# Review of an antibody Fv designed against a Photobacterium transposase DDE domain-containing protein

The starting design was an antibody Fv modelled against a largely helical face of a transposase DDE domain-containing protein from Photobacterium. Structures and binding effects alike were computed with a model, not measured.

Target sequence, possibly a single domain of the protein: MKQAASCYQAFFSAEDRFLNPHIVPGFEPDVIVDFIQSGLTLAGCYQSGTQMPNPLLQELFLRRVFFNLLQAINHRGHSRIFRRVCWDYLHCPLLALKKFYGNSEDGRRRFQRLQREIRQVQHSSGF

Starting design: VH: QVQLVQSGAEVKKPGSSVKVSCKASGYSSALLIVHWVRQAPGQGLEWMGWISMNLRITQYNEKFKGRVTITADKSTSTAYMELSSLRSEDTAVYYCARTYNSVYYWGQGTTVTVSS VL: DIQMTQSPSSLSASVGDRVTITCKASQNIKKQLAWYQQKPGKAPKSLISSASFLHSGVPSRFSGSGSGTDFTLTISSLQPEDFATYFCQQTYSSPRTFGQGTKVEIK

This is the structural model for those sequences.
């Protein structure tokens, strides 16, 4: 319970910094890596085999990281460096979601939908 | 889970260069940002710069501009810091550090001694 | 550059004492401040990030507070293993800068 509370505090602090439109130049990698890592760690608190398994919350936070990165990549108000770093690290939540959805037919369909989202953003952003 | 292992101590003459390595082991080099910080004997900590291992984007402390070069070899998960035109005041322990889950983890340090 | 000023420079305290170390930034850094502990001959160890977030494995007797320009690190009940030098660091603006350190000695 205390471990989950500290994971939430770390994630929300990192997310607030990530969503701030005025990222300090030179801190882009720090902001992005802290957001991704804290979100993946929080999702891991709900993984099967832990003290509080909850696949809905695990998926929720994995998807929150993934789609926040996608939104940032497609946001013209962000610097080119910030958007590029988000693009280059997108695979981190993507691979975690691939593992989460597994190899069932339903899981493969859900993952293919994420891949379509990436292709849409790639075309619209030029990456 | 992430460990940073630095190269061994070095003794250098004034005017020469030193290159310290920092190998990251453990999970996912794709999220690796490596900072370099030094500490002269009996002194505080001084940040030198950082590198994003994946993108090789760097930022340097202006104090060291022109003398420090930070590089990376992604295939070996190793970052390097090279300091040129060494002076006696560059005698220090040089640390690499990285962030994992909003926590900075430090390498063991590399002692560089500059003496004639 | 953002100057970080710690006080006191050193202090002596007894086991069980409440110890408070302060750190002042030369400008508003919001909550972008970290605290480190360094024992002689060892690399620094991260204690707190974002002014108040205690890292996993750090004893609960350590706490941090503050925002803007004034920050504190508190050790609620000093233990013998807390003999060390403590540094603050701002992570708000480049270059990242550290306070000059506070040496804590056990009486």
């Amino acid at each position: 319970m205390k471990q989950a509370a500290s994971c939430y505090q770390a994630f929300f602090s990192a997310e607030d910094r990530f969503l701030n439109p005025h990222i300090v130049p030179g801190f882009e990698p720090d902001v992005i890596v802290d957001f991704i890592q804290s979100g993946l760690t929080l999702a891991g608190c709900y993984q099967s085999g832990t003290q509080m398994p909850n696949p809905l919350l695990q998926e929720l936070f994995l998807r929150r990281v993934f789609f926040n990165l996608l939104q940032a990549i497609n946001h013209r108000g962000h610097s080119r460096i910030f958007r590029r770093v988000c693009w280059d690290y997108l695979h981190c939540p993507l691979l975690a979601l691939k593992k989460f959805y597994g190899n069932s037919e339903d899981g493969r369909r859900r993952f293919q939908r994420l891949q379509r989202e990436i292709r849409q953003v790639q075309h619209s952003s030029g990456f | 889970q992430v460990q940073l292992v630095q190269s061994g101590a070095e003794v250098k003459k004034p005017g020469s260069s030193v290159k310290v390595s920092c190998k990251a082991s453990g999970y996912s080099s794709a999220l690796l940002i490596v900072h370099w910080v030094r500490q002269a004997p009996g002194q505080g900590l001084e940040w030198m710069g950082w590198i994003s291992m994946n993108l090789r984007i760097t930022q340097y402390n202006e104090k060291f501009k022109g003398r420090v070069t930070i590089t990376a070899d992604k295939s070996t998960s190793t970052a390097y810091m090279e300091l040129s035109s060494l002076r006696s005041e560059d005698t220090a322990v040089y640390y690499c550090a990285r962030t994992y889950n909003s926590v900075y983890y430090w390498g063991q340090g590399t002692t560089v001694t500059v003496s004639s | 550059d953002i100057q970080m000023t710690q006080s006191p420079s050193s202090l002596s305290a007894s086991v069980g004492d409440r110890v408070t170390i302060t750190c002042k930034a030369s400008q508003n850094i919001k909550k972008q401040l970290a605290w480190y502990q360094q024992k002689p001959g060892k690399a620094p160890k991260s204690l707190i990030s974002s002014a108040s977030f205690l890292h996993s494995g750090v004893p609960s007797r350590f706490s941090g507070s503050g925002s803007g320009t004034d920050f504190t690190l508190t050790i609620s009940s000093l233990q013998p293993e807390d003999f060390a030098t403590y540094f603050c660091q701002q992570t708000y603006s480049s270059p990242r800068t550290f306070g000059q350190g506070t040496k804590v000695e056990i009486k």

HC and LC mark the binder's heavy and light chains, each numbered sequentially. Residues without a prefix belong to the target.

HC L31 in CDR-H1 rested against V33, I36, Q37, Y89 and C92, and HC I33 met P29 and V33. In CDR-H2, HC W50 lay on P29, HC S52 hydrogen-bonded to Y89, and HC L55 touched D88. CDR-H3 set HC Y100 against Q37 and HC N101 against T41. LC Q32 and LC T91 engaged R17, LC F53 covered Q9 and S13, and LC R96 formed a salt bridge with D30.

## HC W50→I, HC S52→A and LC R96→Y

The mutant combining HC W50→I, HC S52→A and LC R96→Y scored far above the starting design. In CDR-H2, HC I50 contacted F27 instead of P29, while HC A52 gave up the serine's bond to Y89 and settled on P29. In CDR-L3, LC Y96 traded the arginine's salt bridge and F27 packing for a hydrogen bond to the F27 backbone.

HC I57 and HC Q59 also gained F27, and LC Q32 reached V24. Smaller side chains may have let CDR-H2 fit around the target's loop, though no edit could be credited alone. This mutant became the incumbent.

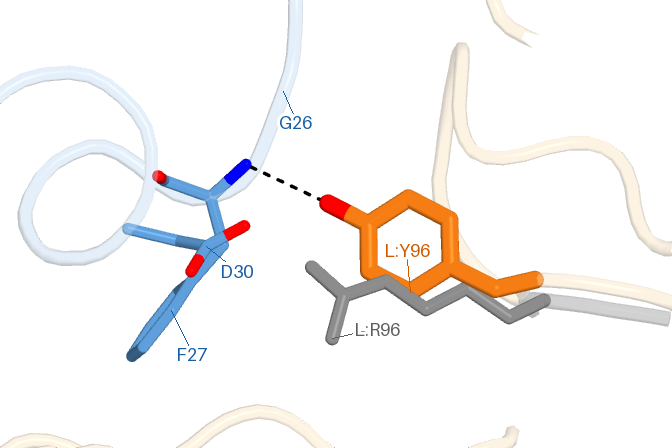
LC R96→Y is shown near G26, F27 and D30, with the old side chain gray, the new one orange and target residues blue. These views use one predicted model apiece and draw its polar contacts as dashes; some don't hold up in repeat predictions, and the text doesn't count them.

## HC A52→R, HC I57→V and HC R98→K

Predicted affinity was far lower with HC A52→R, HC I57→V and HC R98→K. In the incumbent, HC A52 and HC I57 shared P29, the latter also meeting F27, while HC R98 in CDR-H3 only grazed Q37. The mutant could not be placed reliably, so crowding by the long arginine remained a conjecture.

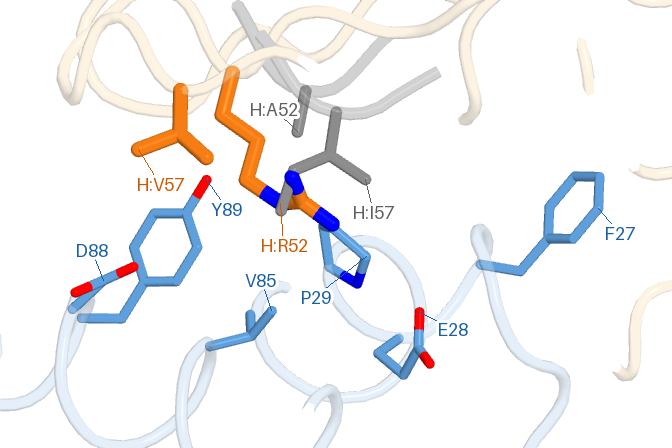
HC A52→R and HC I57→V appear with F27, E28, P29, V85, D88 and Y89.

## HC I57→V, HC T99→V and HC S102→G

HC I57→V, HC T99→V and HC S102→G came out far behind the incumbent in the prediction. The pose shifted, leaving HC V57 off F27 and P29 and just brushing I81. In CDR-H3, HC T99 had skimmed D30 and Q37 and HC S102 had hydrogen-bonded to D34, but neither replacement held a steady contact. LC Q32 also lost its bond to R17. Removing hydroxyls beside the target's aspartates may have loosened the fit.

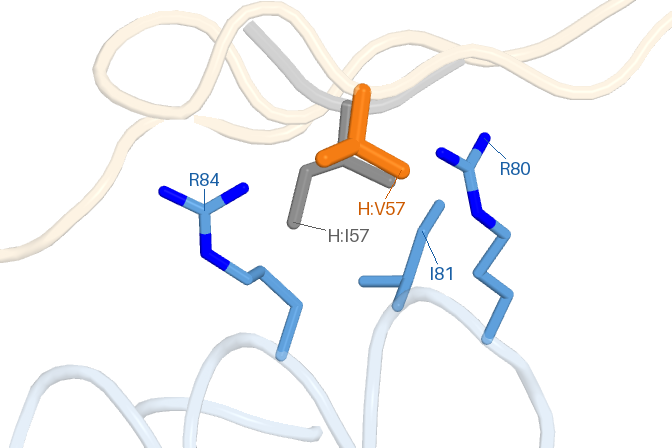
HC I57→V is drawn near R80, I81 and R84, with the old binder overlaid on the new pose.

## HC L55→V and LC Y96→V

Together, HC L55→V and LC Y96→V were predicted to diminish binding sharply. HC L55 had spanned V85, D88 and Y89, and LC Y96 had bonded to the F27 backbone. No dependable pose emerged, but valine's short, nonpolar side chain could plausibly have weakened both attachments.

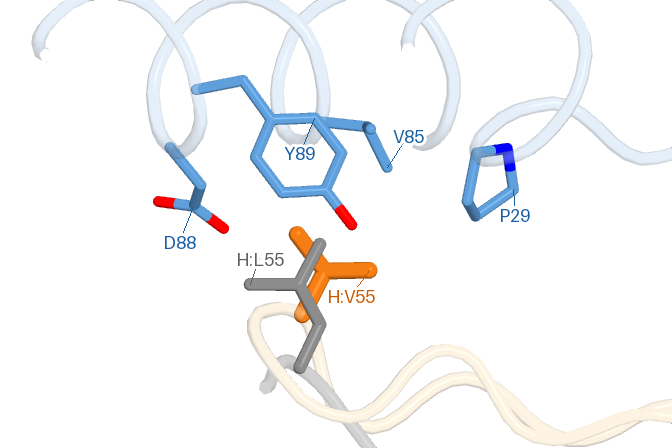
HC L55→V is shown with P29, V85, D88 and Y89, the mutant overlaid on the earlier design's pose.

## HC Y100→S and HC N101→T

The CDR-H3 pair HC Y100→S and HC N101→T scored far below the incumbent. Serine scarcely reached Q37, where the tyrosine had packed. HC T101 lost the asparagine's bond to the S38 backbone but still bonded to T41, lay against S38 and T41, and bonded to Q37 through its own backbone. With threonine so well engaged, the missing ring seemed the likelier cost.

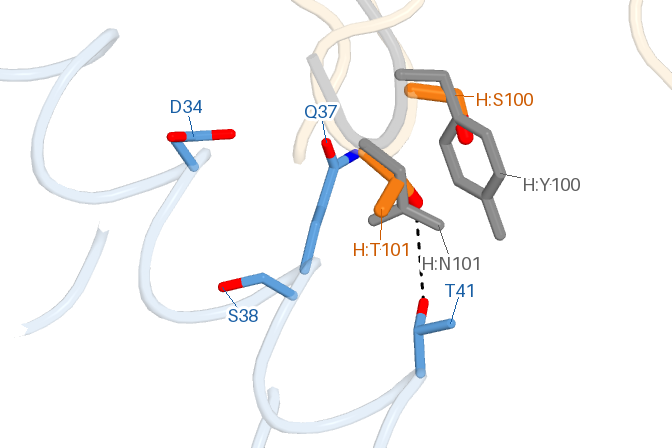
HC Y100→S and HC N101→T are seen beside D34, Q37, S38 and T41.

## HC I33→R and HC I57→V

With HC I33→R and HC I57→V, predicted affinity fell steeply. HC I33 had rested on P29, D30 and V33. Arginine kept V33, formed salt bridges with D30 and D34, and bonded to Q37, while HC V57 retained F27 and P29.

Elsewhere, LC K30 gained a salt bridge with D16, but LC Q32 lost its R17 bond and V24 contact, and LC Y92 left P25. The new charge pairs may not have repaid those losses and the cost of stripping water from arginine.

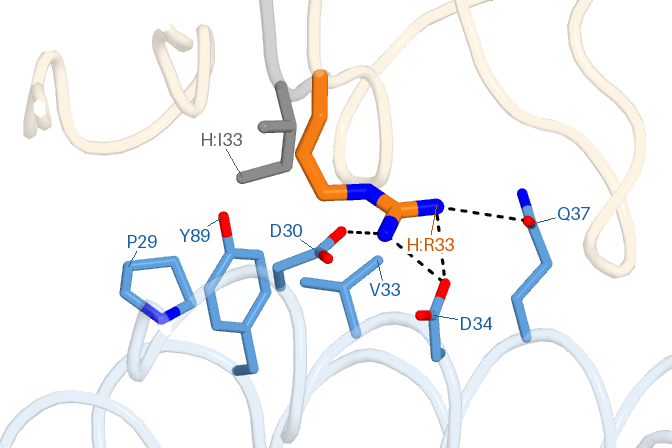
HC I33→R appears among P29, D30, V33, D34, Q37 and Y89.

## HC I50→W and HC Y100→F

The reversion HC I50→W, paired with HC Y100→F, finished far behind in the prediction. Tryptophan added P29 to isoleucine's F27 contact, and phenylalanine stayed on Q37. However, the pose moved: despite new hydrogen bonds to D30 and D34, HC A52 and HC I57 lost P29, and HC Q59 lost F27. The bulky indole may have displaced its CDR-H2 neighbours.

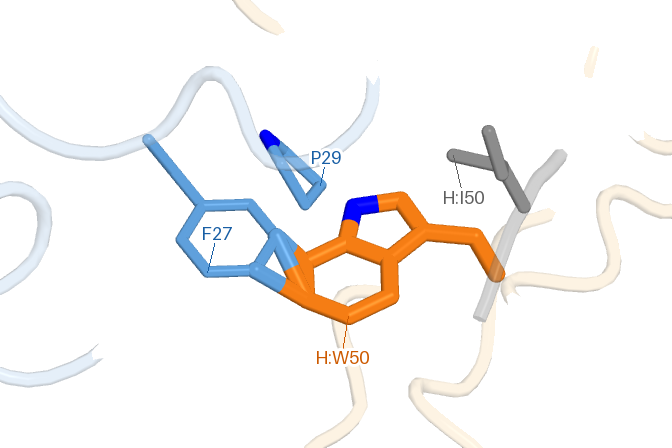
HC I50→W is drawn with F27 and P29.

## HC I33→Y and HC L55→F

The mutant bearing HC I33→Y and HC L55→F scored far below the incumbent. Aromatic rings replaced the aliphatic side chains that had fitted against P29, D30 and V33 and against V85, D88 and Y89, respectively. They may have been too large, but the modelled pose was too uncertain to tell.

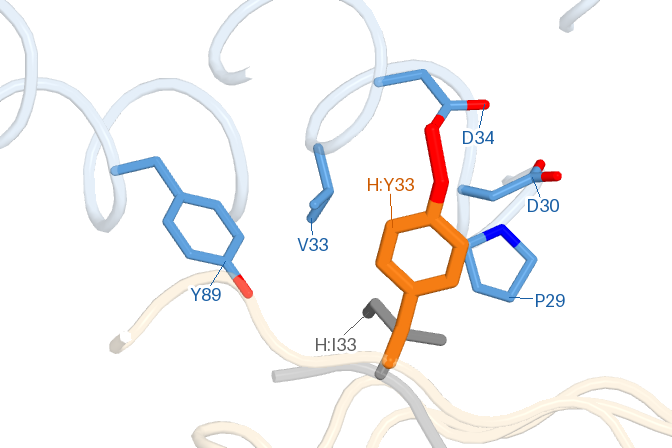
HC I33→Y is shown alongside P29, D30, V33, D34 and Y89.

## HC A30→F and HC T99→H

A large drop in binding was predicted for HC A30→F and HC T99→H. Both positions went from glancing contacts to fuller packing, HC F30 in CDR-H1 against Y89, H91 and C92, and HC H99 against D30 and D34. Meanwhile HC I50 moved from F27 to P29, which HC A52 and HC I57 lost. The added bulk seemed to come at the expense of the CDR-H2 fit.

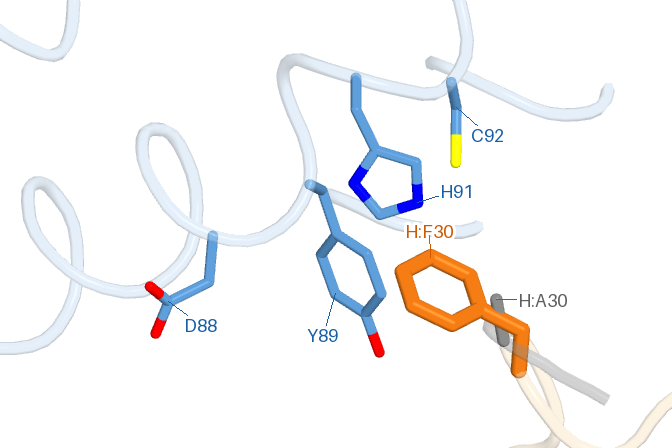
HC A30→F is seen with D88, Y89, H91 and C92.

## HC I50→W and LC F53→L

Combining HC I50→W with LC F53→L gave much lower predicted affinity. In CDR-L2, phenylalanine had covered S6, Q9 and A10, whereas leucine only skimmed Q9 and S13. Tryptophan again took F27 and P29, as HC A52 lost P29 and HC I57 lost both. The repeated pattern suggested crowding at HC position 50, though that edit was never tested alone.

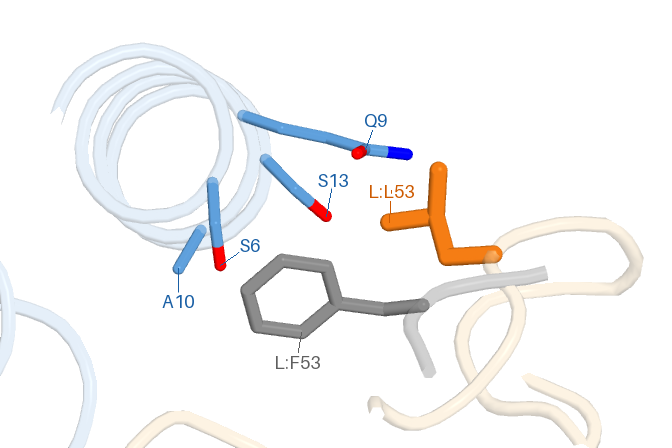
LC F53→L appears beside S6, Q9, A10 and S13.

## HC I33→V and HC I57→K

HC I33→V and HC I57→K came out ahead in the prediction. Valine released P29 but kept D30 and V33. Lysine kept F27 and exchanged P29 for V85, presumably using its long hydrocarbon stem.

The pose shifted, moving HC I50 from F27 to P29 and giving HC N101 contact with A10 and a bond to Q37. These gains perhaps outweighed the loss of LC Q32's contact with V24 and LC Y92's bond to the I23 backbone. Both edits were carried into the new incumbent.

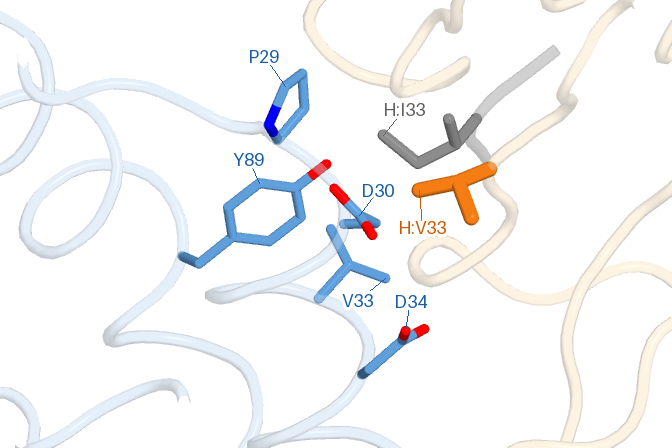
HC I33→V is drawn among P29, D30, V33, D34 and Y89.

## HC S102→K and LC S93→G

The mutant with HC S102→K and LC S93→G scored below the new incumbent. HC S102 had only grazed A10, whereas lysine packed there and formed a salt bridge with D34. In CDR-L3, LC position 93 stayed peripheral, brushing P25 and G26 instead of H22 and E28. LC Y92 gained V24 and P25, but HC N101 lost A10 and HC V33 lost D30, suggesting that the lysine competed with existing contacts.

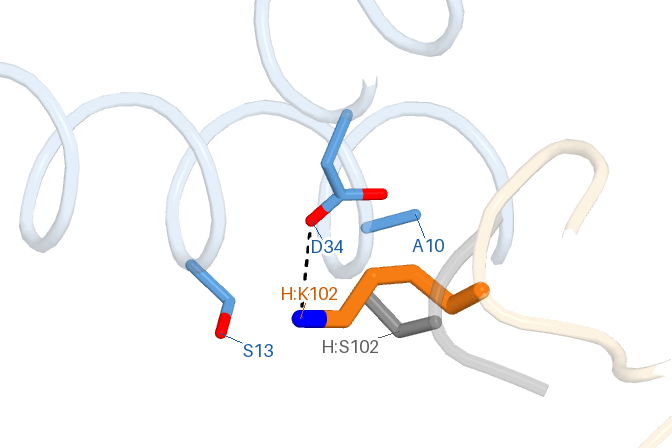
HC S102→K is shown near A10, S13 and D34.

## HC Y100→F and LC Y96→W

HC Y100→F and LC Y96→W were predicted to diminish binding. Phenylalanine preserved the packing on Q37. In the incumbent's pose, LC Y96 had lain against D30 and hydrogen-bonded to it and R17, but tryptophan made only faint contact with D30. HC V33 and HC I50 lost D30 too. The light-chain tyrosine's hydroxyl probably suited this charged spot better than a larger ring.

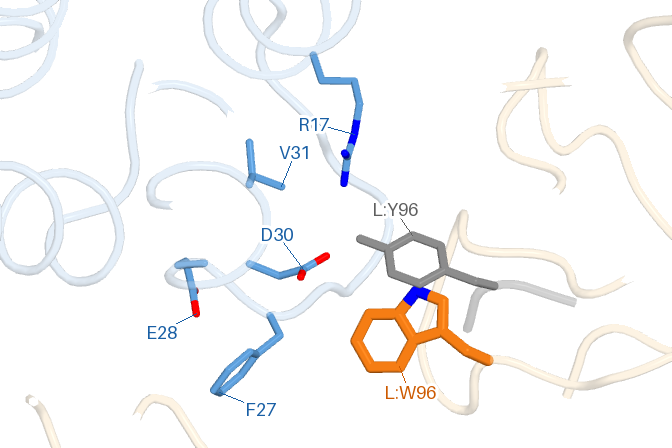
LC Y96→W appears with R17, F27, E28, D30 and V31.

## HC N54→K and HC T99→K

Predicted affinity was higher with HC N54→K and HC T99→K. In CDR-H2, HC K54 lay against Y89, which asparagine had scarcely reached. HC K99 replaced threonine's hydrogen bond to D34 with packing and a salt bridge, although it approached the like-charged R17. HC I50 returned from P29 to F27, and LC Y92 gained V24. Together the gains apparently outweighed any repulsion, and the mutant became the incumbent.

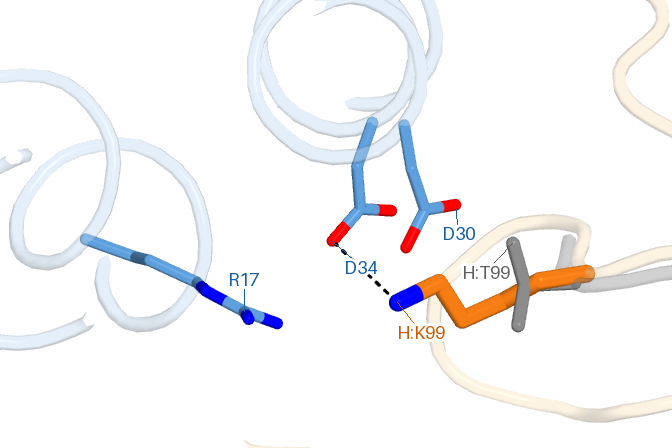
HC T99→K is seen beside R17, D30 and D34.

## The resulting design

The best design overall carried HC I33→V, HC W50→I, HC S52→A, HC N54→K, HC I57→K, HC T99→K and LC R96→Y. It scored far above the start, with a confidently modelled interface.

Final design: VH: QVQLVQSGAEVKKPGSSVKVSCKASGYSSALLVVHWVRQAPGQGLEWMGIIAMKLRKTQYNEKFKGRVTITADKSTSTAYMELSSLRSEDTAVYYCARKYNSVYYWGQGTTVTVSS VL: DIQMTQSPSSLSASVGDRVTITCKASQNIKKQLAWYQQKPGKAPKSLISSASFLHSGVPSRFSGSGSGTDFTLTISSLQPEDFATYFCQQTYSSPYTFGQGTKVEIK

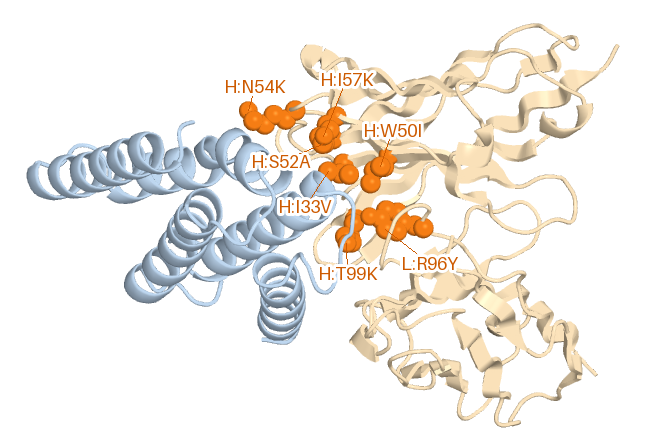
The whole final complex is shown with the target pale blue, the binder pale orange and side chains that differ from the start as orange spheres.

## What the predictions favored

Because edits always came in groups, preferences at single positions remained inferences. The predictions favored compact nonpolar residues facing F27, P29, D30 and V33, supplied by HC V33, HC I50 and HC A52. Longer side chains covered the surface around V85 and Y89: the unedited HC L31, with HC L55, HC K54 and HC K57.

The polar surface suited HC K99 opposite D34, and an aromatic HC Y100 and hydrogen-bonding HC N101 along Q37 and T41. LC Q32, LC T91 and LC Y92 held R17, LC F53 laid a ring against S6 and Q9, and LC Y96 offered a hydroxyl to the F27 backbone.

The predictions argued against bulky residues at HC positions 30, 33, 50 and 52, resizing HC L55, and replacing HC Y100 or LC Y96. Every mutant containing HC V57 also fell behind. Salt bridges to D34 appeared in both winning and losing mutants, so added charge seemed useful only when the surrounding contacts largely survived.